The target is a polyketide cyclase/dehydrase from Actinomycetes.

Target sequence: MTLSATGAAHPDMVWQRYADVDRWATWSPQIKAVHSVGRRLGPGLSGTVQGLGGVRAAFVVEAVDHDRRTWTWRVRLGRIRIRLHHEVRPQGRGSTTSLKMHGPRLVLLAYAPLARLALHRLVQP

Starting binder: GYEEKVKKLDELLEKAGKVAADPKEFSKVLDEVHEYMKKNIKVKEDLELMILYEHKFFFVGVLEIVKSGLEDEYEKILKKFEEKGAKLFDEIVN

Computed backbone of the complex, before any changes:
Amino acid sequence: MTLSATGAAHPDMVWQRYADVDRWATWSPQIKAVHSVGRRLGPGLSGTVQGLGGVRAAFVVEAVDHDRRTWTWRVRLGRIRIRLHHEVRPQGRGSTTSLKMHGPRLVLLAYAPLARLALHRLVQP
Amino acid sequence: GYEEKVKKLDELLEKAGKVAADPKEFSKVLDEVHEYMKKNIKVKEDLELMILYEHKFFFVGVLEIVKSGLEDEYEKILKKFEEKGAKLFDEIVN
């Protein structure tokens, strides 16, 4: 499942919203807190995301390419496992960001509305 | 206002729950939900309300899959509902 959003935010701004873990709660409607040792996106960064209803999901960052503005991570909630690949590209004077998700079909469908809102927020100036 | 939207969406959610075991009637209620949202969810401030209720309606279908085992039929209904919601989202933000 692939989602995208286009907006006026500069690609560097969108990338900093991804790269700075302390900013995740400002654009992701399902994230209340992120618990990790490192606060900058990098391969092997791991921790937990605390979300709505006290839900906790473990995550590991698999890959980060700061030059291409791409990154990949895995998220686990019990037996549910999702792999997410993010990309930021320039689009006109702003940006397009995309999210490719792999996981159980029903889980991806349930998450898709929240993901759409997150991508929309990411590209706002 | 906001309270009126919550009240109506709660009424539709109750209706969806009552007919959930009948896939055709469940699909009709989700179509009714989409038409209500299309008519009444017009501003960016209502996006979280829309997302919250889409999630609630989705879980009615998931619970019915668990009870009935009719995964493929309910997945098609839920996929259509998500796709319509995505289209409406794009219209509101663009």

Nothing here has been measured in a lab: the structures and the effects on binding are all a model's predictions.

## Design 1: Aspartate at 75

Problem: The starting binder is the first template, meaning the best design so far. How does it fare with aspartate in place of Glu75, on helix 4?

Solution: Predicted affinity falls. Glu75 forms a salt bridge with the target's Arg105 and rests against its Leu106, whereas the mutant cannot be placed reliably on the target. Aspartate keeps the charge, so its shorter reach may be the trouble.

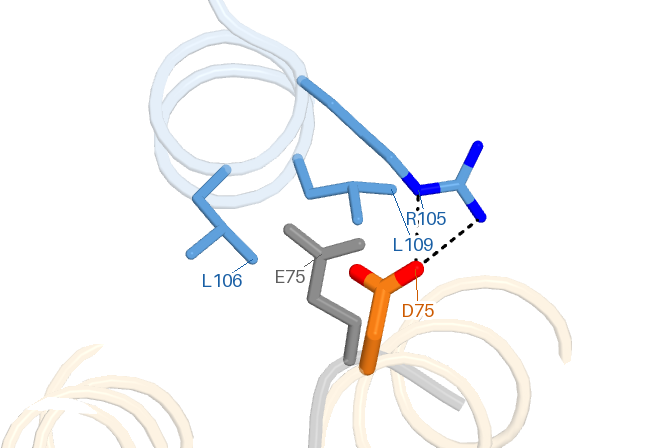
Aspartate (orange) in place of Glu75 (gray), with target residues Arg105, Leu106 and Leu109 in blue. Only one of the repeated predictions is pictured each time, with dashes for its possible hydrogen bonds; only those that persist from model to model count as bonds in the text.

## Design 2: Methionine at 75

Problem: What about methionine in place of Glu75?

Solution: This is a poorer predicted binder, and Glu75 stays. Methionine lies against target residues Arg105 and Leu106 but cannot form the salt bridge. Together, the two mutations suggest that this position needs both length and negative charge.

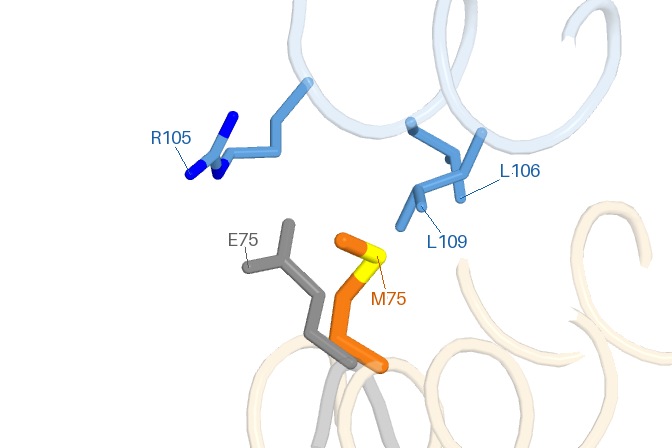
Methionine in place of Glu75, beside target residues Arg105, Leu106 and Leu109.

## Design 3: Aspartate at 89

Problem: Near the end of helix 4, what does aspartate in place of Phe89 do?

Solution: The modelled interface deteriorates sharply. Phe89 spreads across the target's Arg116, Leu117 and His120, and with aspartate no dependable binding arrangement emerges. A small charged group probably cannot replace that broad nonpolar surface, even with an arginine nearby.

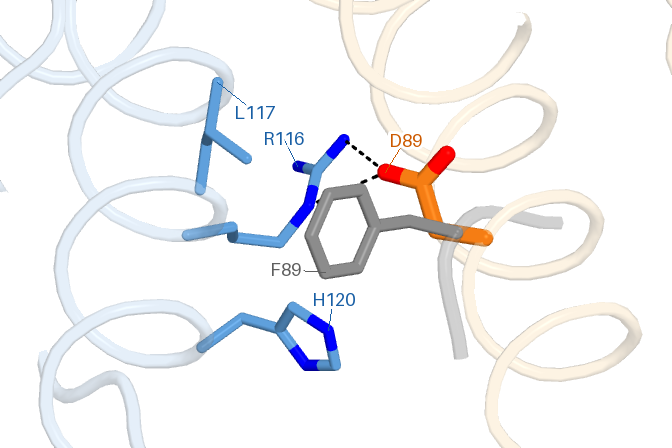
Aspartate in place of Phe89, with target residues Arg116, Leu117 and His120.

## Design 4: Alanine at 51

Problem: On helix 3, what follows from alanine in place of Ile51?

Solution: Predicted affinity rises greatly, and this design becomes the template. Alanine touches the same target residues as isoleucine: Pro113, Leu114 and Leu117. Nearby, the binder's Glu54 now meets target Pro113, and its His55 and Phe59 reach target Ala110. On helix 4, Lys79 and Ala86 lose their respective contacts with target Leu109 and Arg116. The smaller side chain plausibly lets helix 3 settle closer to the target.

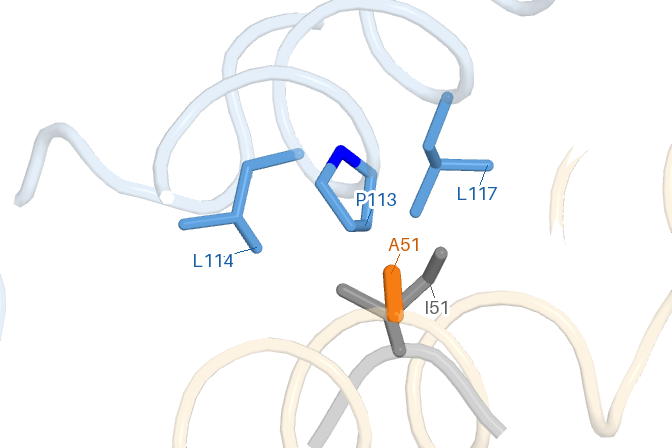
Alanine in place of Ile51, with target residues Pro113, Leu114 and Leu117.

## Design 5: Glutamine at 89

Problem: How does the new template respond to glutamine in place of Phe89?

Solution: The result is a far poorer predicted binder. Glutamine hydrogen bonds to the side chain and backbone of target Arg116, but gives up the ring's contacts with Leu117 and His120. Other contacts come and go, including a new salt bridge from binder Glu54 to target Arg116. The added polar bonds apparently cannot repay the lost packing.

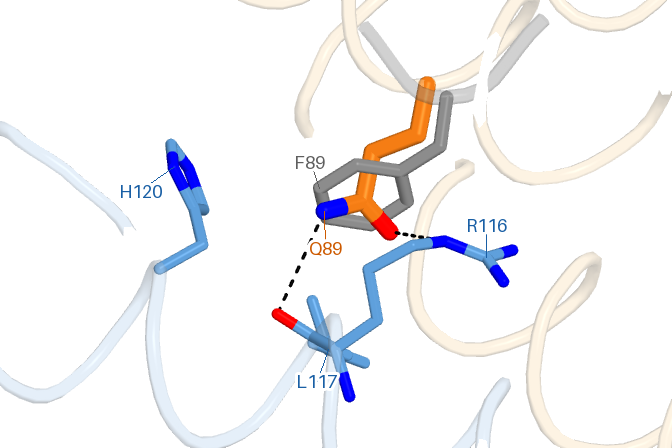
Glutamine in place of Phe89, beside target residues Arg116, Leu117 and His120.

## Design 6: Leucine at 23

Problem: Does leucine in place of Pro23, on helix 2, change anything?

Solution: Predicted affinity is about the same, so the template stands. Neither residue keeps in contact with the target. The binder's Glu82 stops touching target Leu109, at no evident cost.

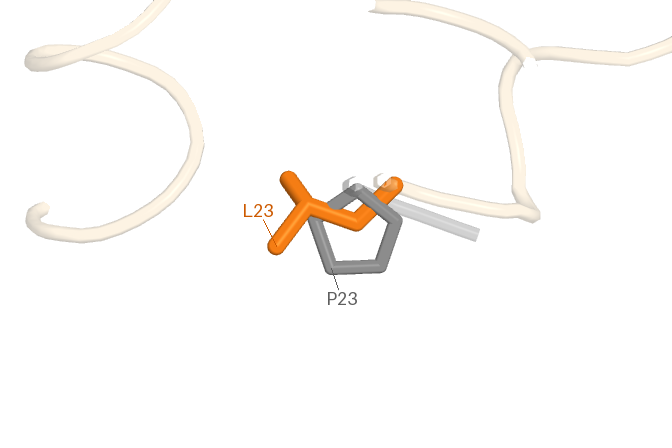
Leucine in place of Pro23, with no target residue near enough to show.

## Design 7: Alanine at 65

Problem: What happens with alanine in place of Ile65, toward the end of helix 3?

Solution: The modelled interface improves, and Ala65 joins Ala51 in the template. Both side chains only graze target Leu106, so the explanation may lie with their neighbours. The binder's Val62 now packs against Leu106, its Phe58 trades that leucine for target Pro113, and its Phe59 leaves target Ala110. Less bulk may allow this end of the helix to seat better.

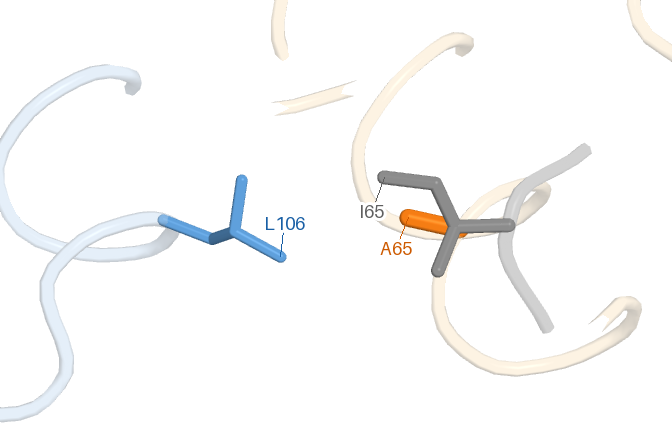
Alanine in place of Ile65, near target Leu106.

## Design 8: Glutamine at 86

Problem: On helix 4, what is the effect of glutamine in place of Ala86?

Solution: It lowers predicted affinity. In the current template, Ala86 again sits against target Arg116, while glutamine only brushes that arginine and the target's Leu3. A longer polar side chain seems to fit this spot less well than a compact methyl group.

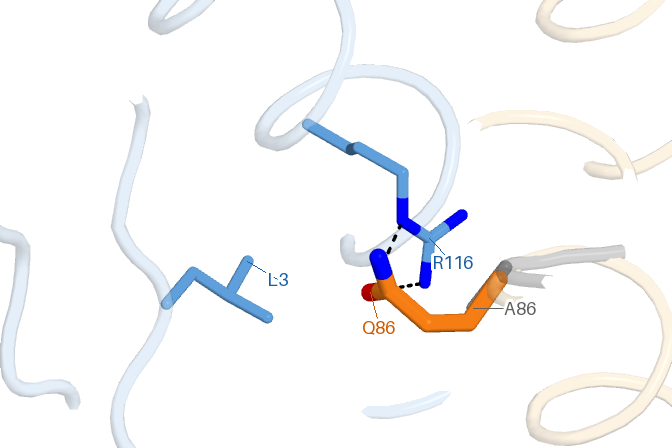
Glutamine in place of Ala86, with target residues Leu3 and Arg116.

## Design 9: Phenylalanine at 62

Problem: How does helix 3 take to phenylalanine in place of Val62?

Solution: The design is a comparable predicted binder, and Val62 is kept. Valine contacts target Leu106, and the ring extends to Val107 as well. There appears to be room for a larger group, but an extra contact need not bring an advantage.

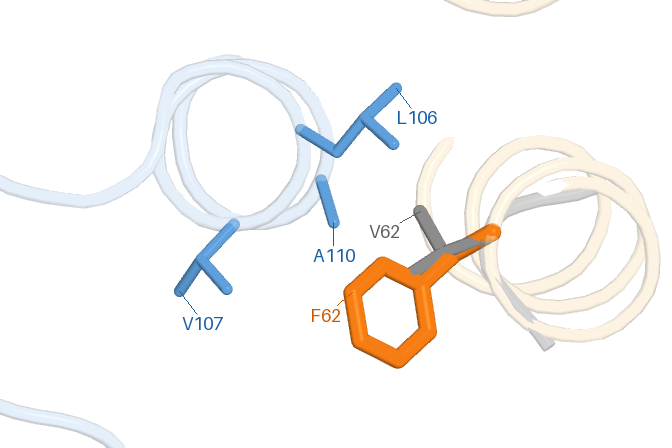
Phenylalanine in place of Val62, with target residues Leu106, Val107 and Ala110.

## Design 10: Aspartate at 82

Problem: What comes of aspartate in place of Glu82, midway along helix 4?

Solution: Predicted affinity holds steady, and the template keeps Glu82. Aspartate preserves the salt bridge to target Arg116 and the packing against Leu109, losing only Ala112. The shortening that hurts at position 75 is tolerated here, perhaps because the charges can still meet.

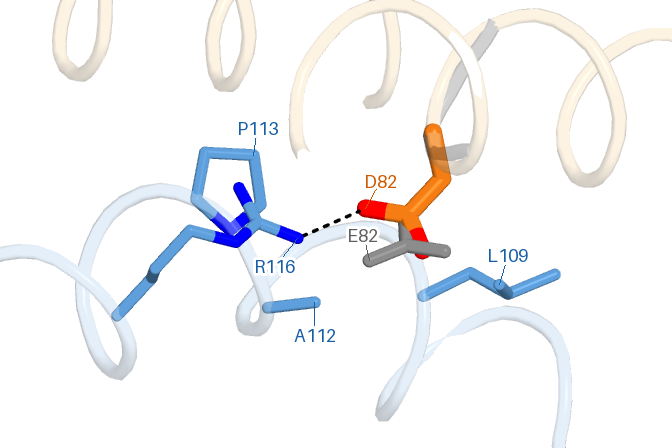
Aspartate in place of Glu82, with target residues Leu109, Ala112, Pro113 and Arg116.

## Design 11: Phenylalanine at 71

Problem: Early in helix 4, what does phenylalanine in place of Glu71 do?

Solution: The modelled interface is no better or worse, so Glu71 remains. Either residue leans on target Leu106. Glutamate's nonpolar stem may already supply what this contact has to offer.

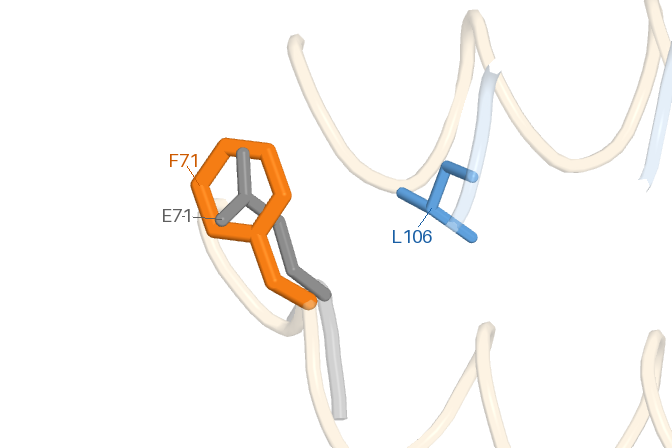
Phenylalanine in place of Glu71, beside target Leu106.

## Design 12: Leucine at 65

Problem: Back on helix 3, how does leucine in place of Ala65 compare?

Solution: Predicted affinity falls, and alanine is retained. Leucine, too, only skims target Leu106. The binder's Val62 and Glu71 lose touch with that residue and its Phe58 leaves target Pro113, although its Phe59 regains target Ala110. With both leucine and isoleucine trailing alanine, bulk here seems to hinder the packing of neighbours.

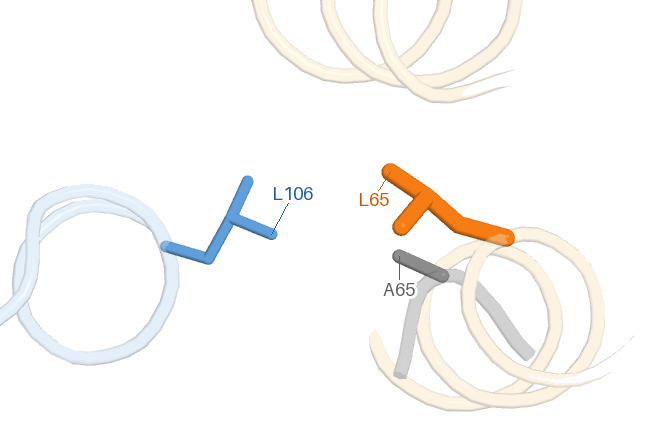
Leucine in place of Ala65, near target Leu106.

## Design 13: Lysine at 17

Problem: What if helix 1 carries lysine in place of Gly17?

Solution: Predicted binding is essentially unchanged, and the mutation is not carried forward. Like position 23, this site makes no lasting contact with the target before or after, which probably explains its indifference.

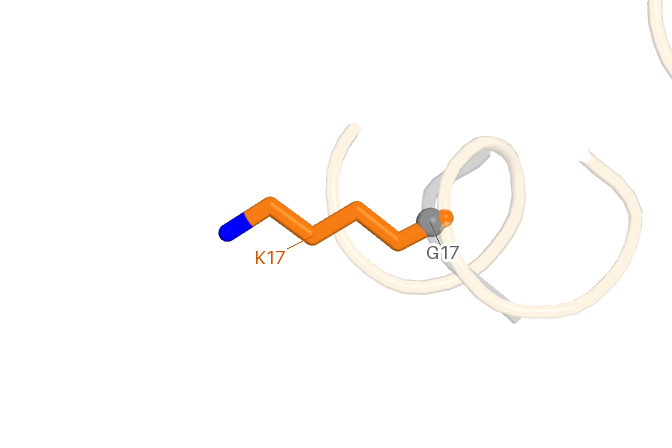
Lysine in place of Gly17, with no target residue close enough to draw.

## Design 14: Leucine at 89

Problem: How does the binder do with leucine in place of Phe89?

Solution: The modelled interface deteriorates. Leucine holds on to target Arg116 but misses Leu117 and His120. The binder's Glu48 also loses target Leu117, and its Ala51 loses target Pro113. The penalty is milder than with aspartate or glutamine, suggesting that nonpolar character helps but the ring's breadth matters too.

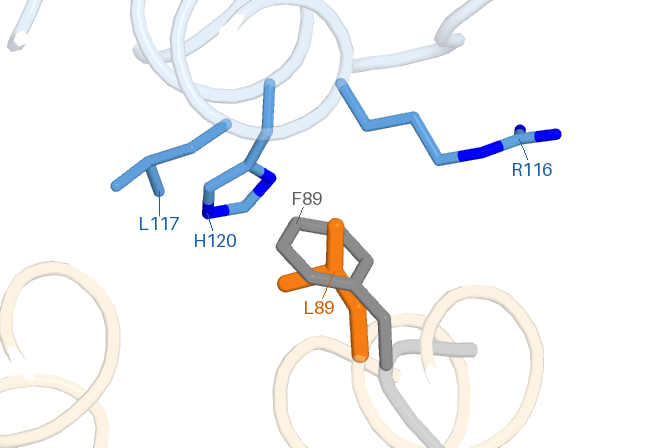
Leucine in place of Phe89, with target residues Arg116, Leu117 and His120.

## Design 15: Histidine at 62

Problem: Where does histidine in place of Val62 leave the design?

Solution: It is about level with the template in predicted affinity, so valine stays. Like phenylalanine, histidine adds target Val107 to the existing contact with Leu106. The position seems to accept quite different sizes and polarities.

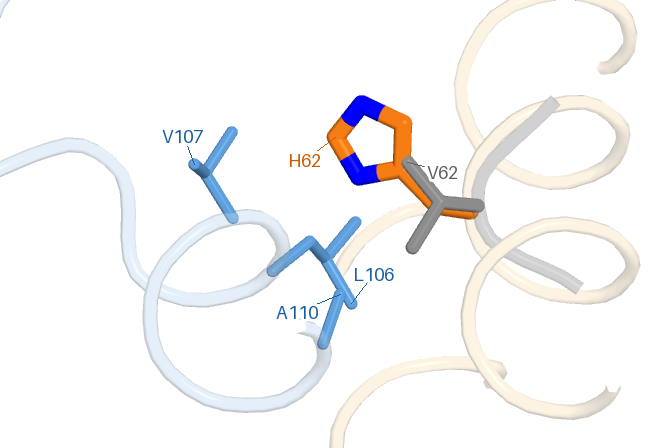
Histidine in place of Val62, beside target residues Leu106, Val107 and Ala110.

## Design 16: Lysine at 78

Problem: What results from lysine in place of Leu78, on helix 4?

Solution: The mutation makes a poorer predicted binder. Leu78 lightly touches target Leu106 and Leu109, whereas lysine finds no consistent partner and the binder sits differently on the target. Such light contacts hardly explain the loss alone. A charge may be unwelcome beside these leucines, or may disturb the binder's own packing.

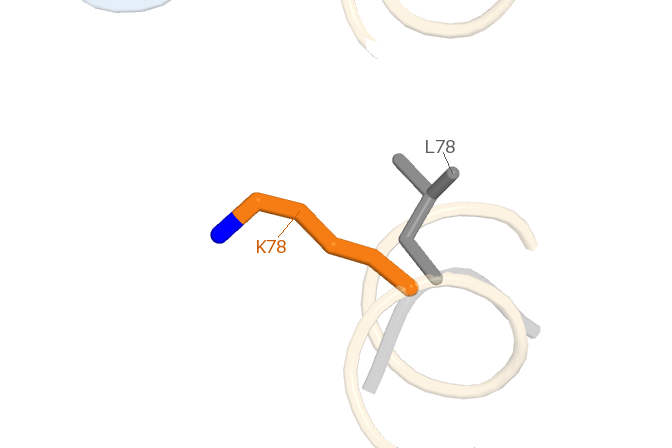
Lysine in place of Leu78, with the old binder overlaid on the new pose and no target residue near enough to show.

## Design 17: Alanine at 58

Problem: In the middle of helix 3, what does alanine in place of Phe58 do?

Solution: Predicted affinity rises, and the mutation is kept. Phe58 touches target Leu109, Ala110 and Pro113, while alanine meets only Ala110. However, the binder's Glu48 gains target Pro29, its Leu52 gains target Leu114, and its Leu78 gains target Leu109. Binder His55 stops packing against Ala110, though it hydrogen bonds to that residue's backbone. Removing the ring may let the surrounding surfaces fit more closely.

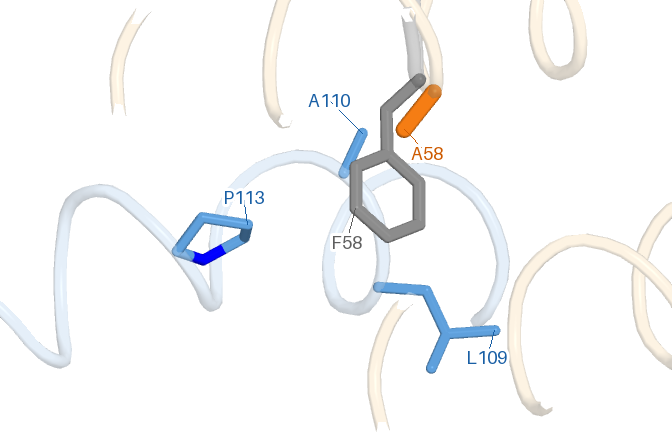
Alanine in place of Phe58, with target residues Leu109, Ala110 and Pro113.

## What this target wants

Design 17 is the best overall, with alanine in place of Ile51, Phe58 and Ile65. It is a far better predicted binder than the start.

Final sequence: GYEEKVKKLDELLEKAGKVAADPKEFSKVLDEVHEYMKKNIKVKEDLELMALYEHKFAFVGVLEAVKSGLEDEYEKILKKFEEKGAKLFDEIVN

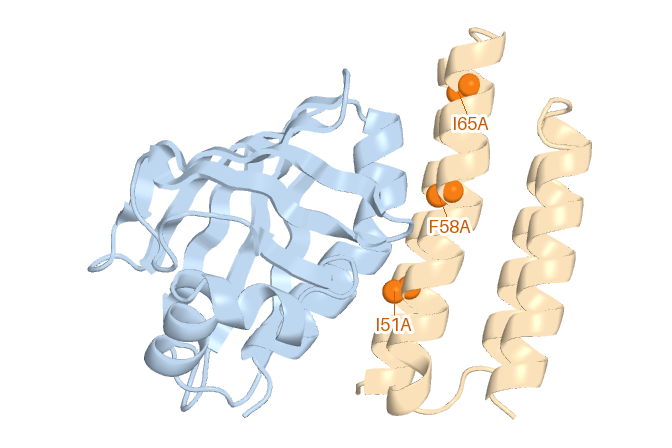
The final complex, with the target in pale blue, the binder in pale orange and the side chains that differ from the start as orange spheres.

The predictions favor a binder that lays helices 3 and 4 along the target's helical stretch from Arg105 to Arg121. On helix 3, they favor small side chains at 51, 58 and 65, above all at 51, opposite target Pro113, Leu114 and Leu117. Large nonpolar residues at these sites appear to obstruct their neighbours. Position 62 accepts valine, phenylalanine or histidine.

On helix 4, the predictions favor phenylalanine at 89 across target Arg116, Leu117 and His120, a compact alanine at 86 and a nonpolar leucine at 78. Acidic binder residues answer the target's arginines: glutamate at 75 for Arg105, and either glutamate or aspartate at 82 for Arg116. Glu48 on helix 3 pairs with target Arg121, though no mutation tests its importance.

For predicted affinity, the things to avoid are bulk at 51, 58 or 65, a shorter or uncharged residue at 75, lysine at 78, glutamine at 86 and, especially, a polar replacement for the ring at 89.